Fitting a minibinder to the strand edge of Cas5b

How does a small protein hold an exposed strand edge, which offers backbone hydrogen bonds, while also covering the greasy side chains and scattered charges beside it? That is the problem posed by this site on Cas5b, a type I-B CRISPR-associated protein from Bacteroidota. Every structure here is computed, and every effect on binding comes from a calculation rather than an experiment.

The target sequence is: MEIKKTLVFDIWGDYAHFKKIYVTTSALTYSLPFKTSIFGLVGAIIGLDNRENKYLDYFDEANCRLAIQVINPIRILRININLSPKTGPIKDNRKPTTMEYIVKPCYRIFFSHTNDEIYNSLKENLEEKKSVYTPVLGLAHCLANFQFLGEYEIKEDNGIAVIDSILLKSEVKSLDTSSWNENQVRIQEQAMYPLEMNTTREVTKRDNILFDLNGNPIQAEVEKYYRLILKGQPVNIIMM

Our starting binder, 68 residues long, is: MSEEEFSEVFEEFAFLLLEYIFEKKGGDFDDDDEDINLDLDREEFKELIKSFKKKGYDVSRVEKAFLN

Here is the predicted structure of the unmutated complex.
């Protein structure tokens, strides 16, 4: 997919929850939205049919790419609940149960799509601050606000750059760690981040991602990134 | 009750608790509050449920699952 322009918007709220699918006894969250969480949010804004996961037909790697930037530092609130004997539906004494929420999340989304109807519908709704359905940050009660920052031309590049978005590890040739001692840097790697999902919600492509929990950009030598000027400031992103 | 049903009901309870705590904190969380720990016996749980009802929350599914 050749990408020459992108819609840039922030999403935020009081809470977010991006459920870890491999944990069934506790409700733990990843630090970042899935691509499908963003697809669901975009679909809510433009009013795509959500019956039988039809909105997923509009968002595959051939026609849609996005980048995610962490704007607010990631802070996870953990609620630990221990119920004593004879309370609860399972007769376990004092079974610890944990629920996690991201507090005051804010992410910047860089969105591109080859279908002009999808792209222009999103642009118009963002410009007018309108949403057909209620957008959320993961779970239904995690209500999302959004703010359009504009439409920007972007240019493909490679080599050493300071990357503002989360990074795909497969695009990284090397990391520059020389400056890390002087900063509040909290680099995280998340394994097996879903990049593509079919209409039966089966993950068909994965990569490891790198990001800073505090939202700091990361200097790296990369195979492919995109440059744009956002309100007079250079920004470098990796499209997923 | 299956593990999946328990997880869903627990998520409902955790959301009610989150909203209750959020309201008490005036719509914000202190940067120093990383964990909230609750150890509840049956009577404490009942009192919490009564508090949610008084504020207008729908507690029917949580009440059935944990008190019946």
């Amino acid at each position: 997919m050749e990408i020459k322009k992108t819609l840039v918007f922030d999403i935020w709220g009081d809470y977010a929850h991006f459920k870890k699918i491999y944990v069934t006894t506790s409700a733990l969250t990843y630090s970042l939205p899935f691509k499908t969480s963003i697809f669901g949010l975009v679909g809510a804004i433009i009013g795509l049919d959500n019956r039988e996961n039809k909105y997923l037909d509009y968002f595959d790697e051939a026609n849609c790419r996005l980048a995610i930037q962490v704007i607010n530092p990631i802070r996870i609130l953990r609620i630990n609940i221990n119920l004593s004997p004879k309370t609860g539906p399972i007769k376990d004494n004092r079974k610890p149960t944990t629920m996690e929420y991201i507090v005051k999340p804010c992410y910047r989304i860089f969105f591109s799509h080859t279908n002009d109807e999808i792209y222009n519908s999103l642009k118009e709704n963002l410009e007018e601050k309108k949403s057909v359905y209620t957008p959320v940050l993961g779970l239904a009660h995690c209500l999302a606000n959004f703010q359009f920052l504009g439409e920007y031309e972007i240019k493909e590049d490679n080599g050493i750059a300071v990357i503002d978005s989360i990074l795909l590890k497969s695009e990284v040739k090397s990391l520059d760690t020389s400056s890390w001692n002087e900063n509040q840097v909290r680099i995280q790697e998340q394994a097996m981040y879903p990049l593509e999902m079919n209409t039966t919600r089966e993950v068909t492509k994965r990569d490891n991602i790198l990001f800073d929990l505090n939202g700091n950009p990361i200097q790296a030598e990369v195979e492919k990134y995109y440059r744009l000027i956002l309100k007079g400031q250079p920004v470098n992103i990796i499209m997923m | 009750m299956s593990e999946e049903e328990f997880s869903e009901v627990f998520e409902e309870f955790a959301f009610l608790l989150l909203e209750y705590i959020f309201e008490k904190k005036g719509g914000d969380f202190d940067d120093d509050d990383e964990d909230i720990n609750l150890d509840l016996d049956r009577e404490e749980f009942k009192e919490l449920i009564k508090s949610f009802k008084k504020k207008g929350y729908d507690v029917s599914r949580v009440e059935k699952a944990f008190l019946n």

The binder's strand, from Glu34 to Leu40, pairs with the target from Arg78 to Ser84. Its first helix lies across the target's Ile81, Met99, Tyr101 and Tyr15. Each candidate makes one or more swaps in the binder and is compared with the best design so far, the baseline.

We begin in the first helix with Phe6Tyr + Ala14His + Glu19Gln. Phe6 rests on the target's Pro89 and Ile90, Ala14 meets its Met99, and Glu19 grazes its Tyr15. Predicted affinity improves, and this becomes the baseline. Tyr6 now lies against the target's Pro89 and Arg94, while Gln19 still makes little contact. His14 reaches the target's Ile79, Ile81 and Met99 and hydrogen-bonds to the backbone of Thr97. It plausibly fills space that alanine leaves empty, but this candidate cannot separate the three swaps.

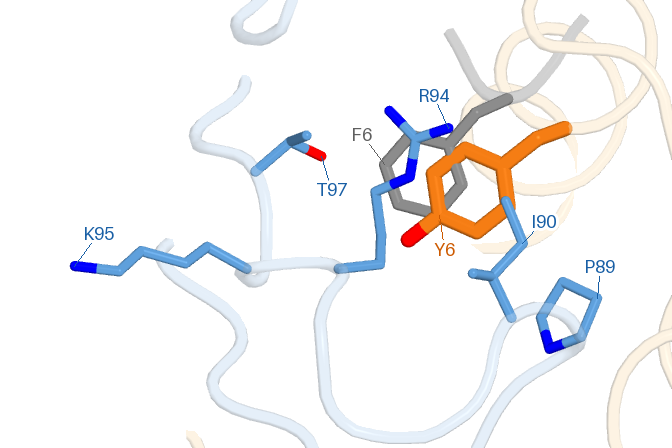
Phe6Tyr beside the target's Pro89, Ile90 and Arg94, with the old side chain gray, the new one orange and target residues blue. The close-ups each come from a single predicted structure, whose polar contacts are dashed; the discussion ignores those that don't recur across predictions.

Next comes Leu18Met + Phe22Val + Glu34Arg. Helix residue Leu18 touches the target's Tyr15, Ile79 and Tyr101, Phe22 covers its Asp14, Tyr15 and Lys104, and Glu34 pairs with the backbone of its Arg78. Under these swaps, computed affinity moves downward. Met18 adds the target's Leu77 and Arg34 keeps the pairing, but Val22 retains only Tyr15. Losing the ring's broad coverage is one possible cost.

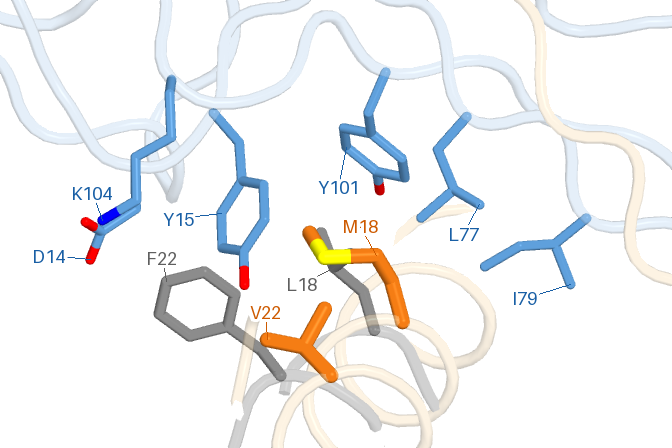
Leu18Met + Phe22Val near the target's Asp14, Tyr15, Tyr101 and Lys104.

Glu11Asp shortens a helix side chain that forms a salt bridge with the target's Lys19 and leans on its Met99. Upon this swap, the complex is predicted to form less readily. Asp11 loses the bridge and hardly reaches Met99. The charge is the same, so glutamate's length seems to matter.

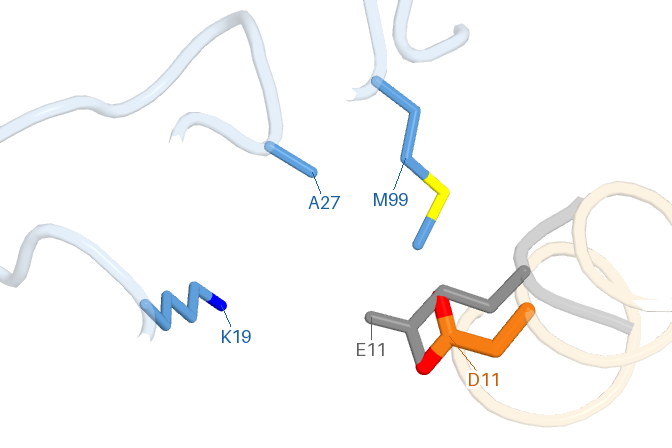
Glu11Asp with the target's Lys19 and Met99.

Leu18Ala trims the side chain lying against the target's Tyr15, Ile79 and Tyr101. The modelled affinity improves, and we carry Ala18 forward. It keeps both tyrosines, and its backbone now hydrogen-bonds to Tyr15. The binder's Phe15 also gains the target's Tyr101. A methyl group probably lets the helix settle more snugly against these rings.

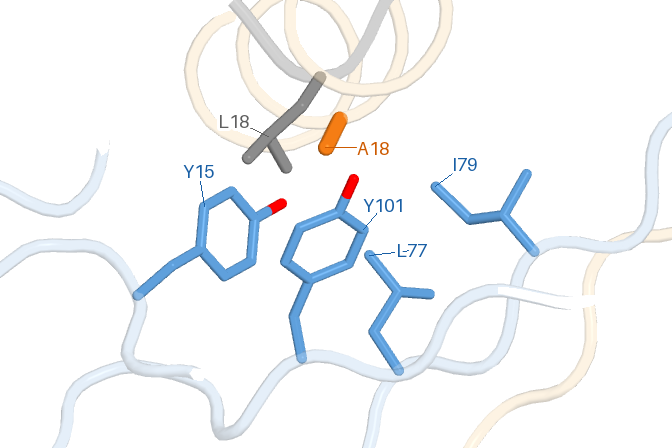
Leu18Ala among the target's Tyr15, Ile79 and Tyr101.

Now take Leu40Arg, at the end of the binder's strand. Leucine pairs with the backbone of the target's Asn82 and Ser84 and nestles against Leu83. Under this swap, predicted affinity drops sharply. Arg40 finds no stable contact, and the binder shifts. A charged group likely suits this hydrophobic spot poorly and disturbs the backbone pairing too.

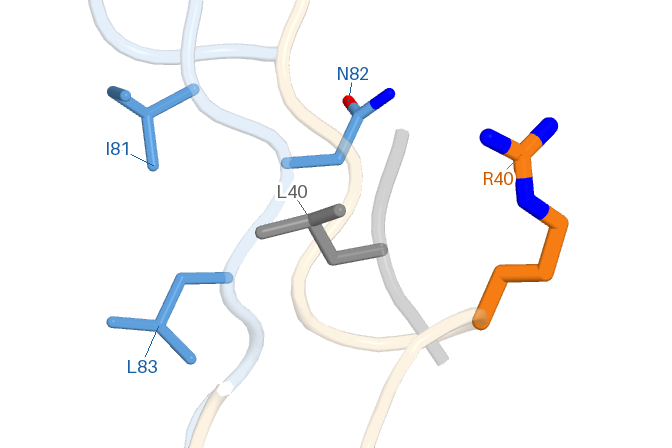
Leu40Arg beside the target's Ile81, Asn82 and Leu83.

Consider Ala18Ser + Phe29Met + Arg42Lys. Ala18 sits against the two target tyrosines, the loop residue Phe29 touches the target's Val103, and Arg42, in the second helix, hydrogen-bonds to its Thr87. The complex is predicted to form far less readily. Ser18 bonds to the target's Tyr101 but loses Tyr15, Met29 adds Arg75 and Leu77, and Lys42 only brushes Ser84 and Thr87. The losses at 18 and 42 are both suspects.

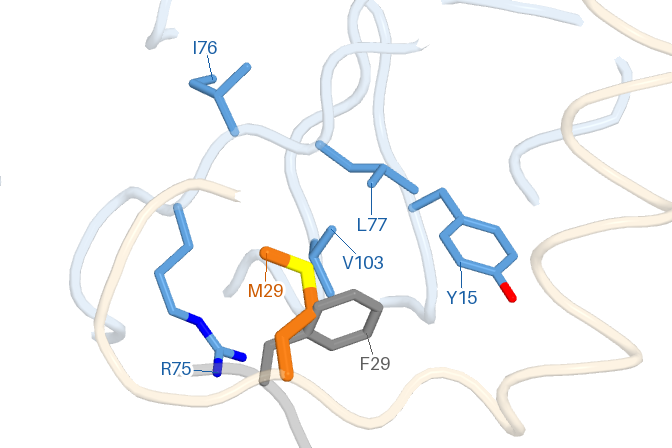
Phe29Met with the target's Arg75, Leu77 and Val103.

Ile36His changes a strand residue that rests on the target's Leu77 and pairs with its Arg78 and Asn80. Expected affinity is compromised. His36 still touches Leu77, but its backbone partners become Ile76 and Arg78, and the pose shifts. A branched, hydrophobic residue may hold this strand in place better than a polar one.

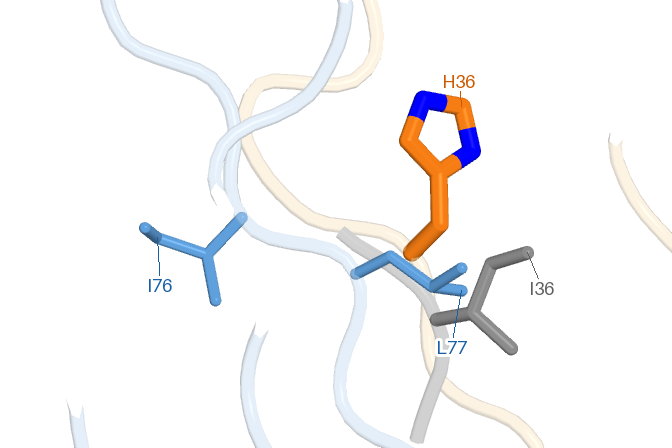
Ile36His near the target's Ile76 and Leu77, with the old binder overlaid on the new pose.

Phe15Asn + Phe22Tyr + Ile36Gln revisits that position. Besides Ile36 on the target's Leu77, it involves Phe15, which contacts the target's Tyr101 and His141, and Phe22, over its Asp14, Tyr15 and Lys104. Under these swaps, computed affinity falls steeply. No reliable binding arrangement emerges, so we cannot read new contacts. Making two hydrophobic residues into amides may be too much, though no single swap can be blamed.

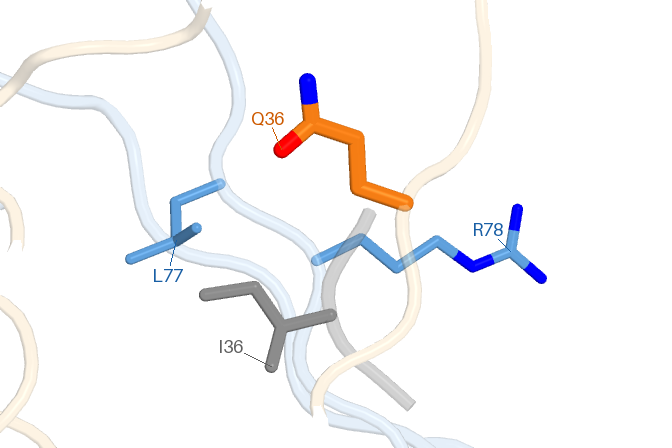
Ile36Gln near the target's Leu77 and Arg78, with the variant overlaid on the earlier design's pose.

We turn to Leu17Met + Ala18Gly + Leu38Phe. Helix residue Leu17 touches the target's Ile81, Ala18 meets its Tyr15 and Tyr101, and Leu38 pairs with its Asn80 and Asn82. Upon these swaps, the modelled complex forms much less readily. Met17 adds the target's Met99 and Phe38 keeps the pairing, but Gly18 makes only glancing contact and the binder moves. Glycine may loosen the helix, or the larger ring may crowd the strand.

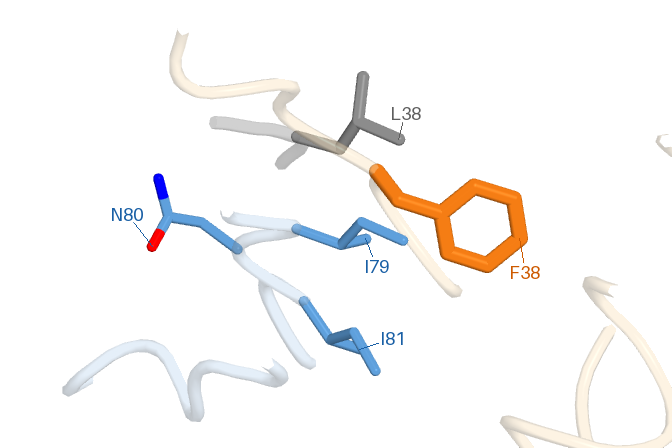
Leu38Phe alongside the target's Ile79, Asn80 and Ile81.

Gln19Glu restores the starting residue where, in the current baseline, glutamine hydrogen-bonds to the target's Asp14. Predicted affinity is compromised. Glu19 loses that bond, and the neighboring Ala18 loses the target's Tyr15. An amide can donate a hydrogen bond to aspartate, whereas a second carboxylate is likely repelled.

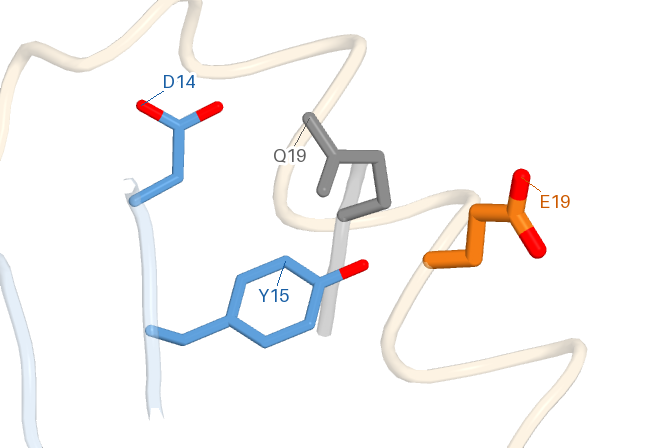
Gln19Glu near the target's Asp14 and Tyr15.

Glu3Lys reverses a charge at the start of the first helix, where glutamate has no lasting contact with the target. Under this swap, computed affinity essentially does not move, and the baseline stays. Lys3 finds no steady partner either, which probably explains the indifference.

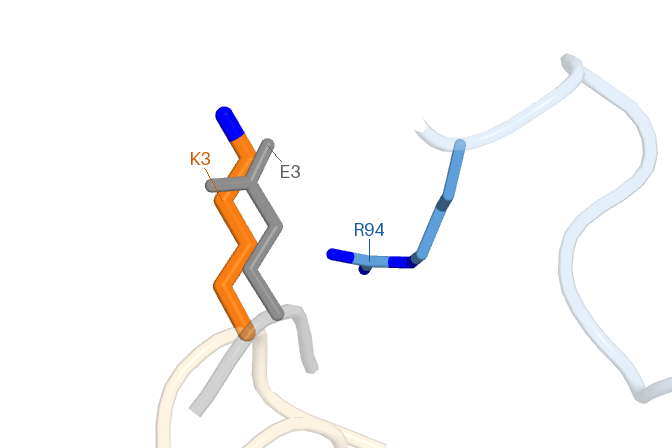
Glu3Lys with the target's Arg94.

In Phe15Tyr + Ala18Leu + Arg42Gln, the old residues touch the target's Tyr101 and His141, its Tyr15 and Tyr101, and its Thr87, respectively. The complex is predicted to form far less readily. The new tyrosine adds the target's Tyr15, and Leu18 regains Ile79 but loses its backbone hydrogen bond. Gln42 holds Thr87 only through its own backbone. Leucine has already fared worse than alanine at 18, so it probably contributes, but the others may too.

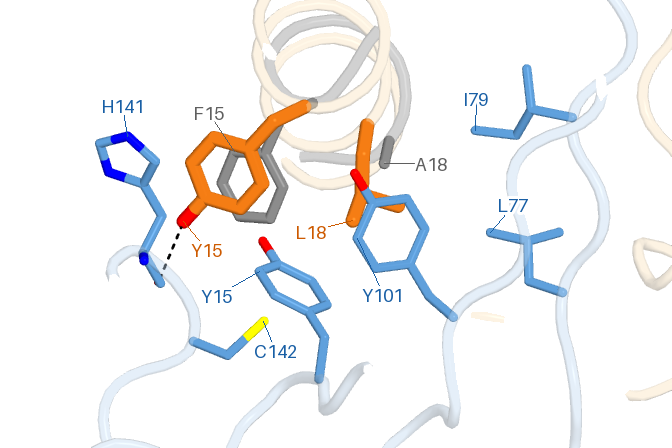
Phe15Tyr + Ala18Leu among the target's Tyr15, Ile79, Tyr101 and His141.

Phe10Met replaces a first-helix ring that lies on the target's Ile81 and Leu83. Modelled affinity improves, making this the baseline. Met10 keeps both partners and adds Thr97. Nearby, the binder's His14 trades a backbone bond with the target's Ile79 for a bond to Thr97, and Tyr6 bonds to the backbone of the target's Lys95. A flexible chain seems to fit between these target strands better than a rigid ring.

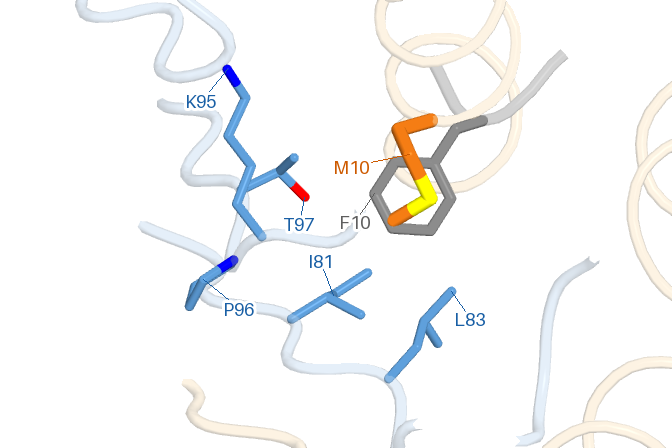
Phe10Met with the target's Ile81, Leu83 and Thr97.

Glu11Ala removes a carboxylate from a residue that, in this baseline, only skims the target's Tyr101. Under this swap, predicted affinity moves far downward. Ala11 scarcely meets the target's Met99, and the binder's Tyr6 loses its bond to the target's Lys95. Both shorter replacements for glutamate fare worse, but these contacts do not explain so large a drop.

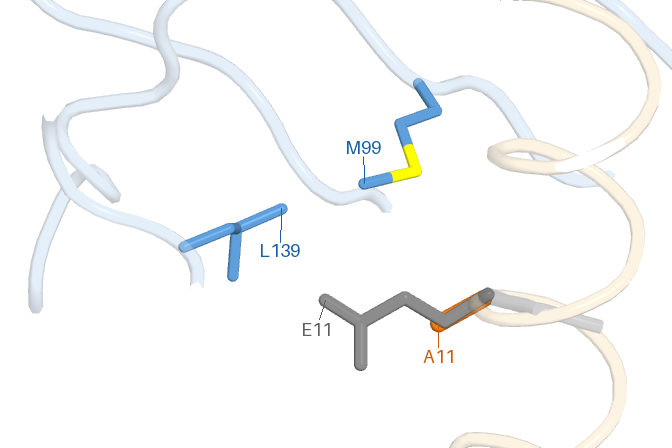
Glu11Ala near the target's Met99 and Leu139.

Phe66His alters a third-helix residue resting on the target's Leu83. Upon this swap, the complex is predicted to form about as readily, and we keep phenylalanine. His66 preserves the contact, suggesting that either flat ring will serve.

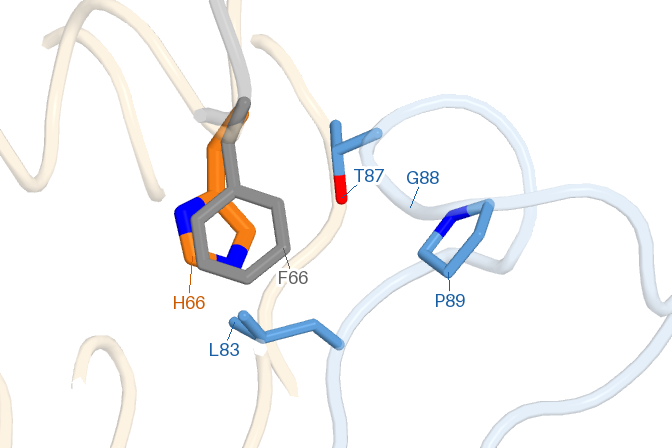
Phe66His beside the target's Leu83, Thr87 and Pro89.

The best design overall therefore carries Phe6Tyr + Phe10Met + Ala14His + Leu18Ala + Glu19Gln. It is predicted to bind far better than the start, with a confidently modelled interface.

Its sequence is: MSEEEYSEVMEEFHFLLAQYIFEKKGGDFDDDDEDINLDLDREEFKELIKSFKKKGYDVSRVEKAFLN

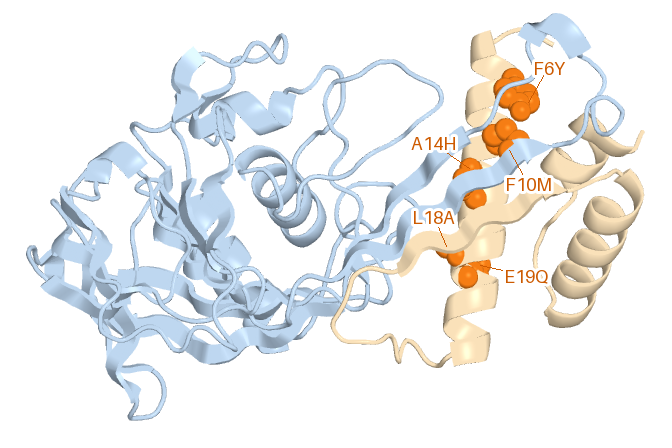
The final complex, with the target pale blue, the binder pale orange and side chains that differ from the start as orange spheres.

So what does this target want? The predictions favor a binder strand paired along the target from Ile76 to Ser84, with hydrophobic Ile36 and Leu40 against the target's Leu77 and Leu83. In the first helix, they favor flexible methionine at 10, full-length glutamate at 11, small alanine at 18 against the target's tyrosines, and neutral glutamine at 19 near its Asp14. The binder's Tyr6, His14, Phe15 and Phe22 also carry the modelled interface, though none is tested alone, and the same caution applies to keeping Arg42. Positions 3 and 66 tolerate the swaps tried. The calculations argue against polar or charged replacements at 36 and 40, shortening at 11, bulk at 18 and an acid at 19.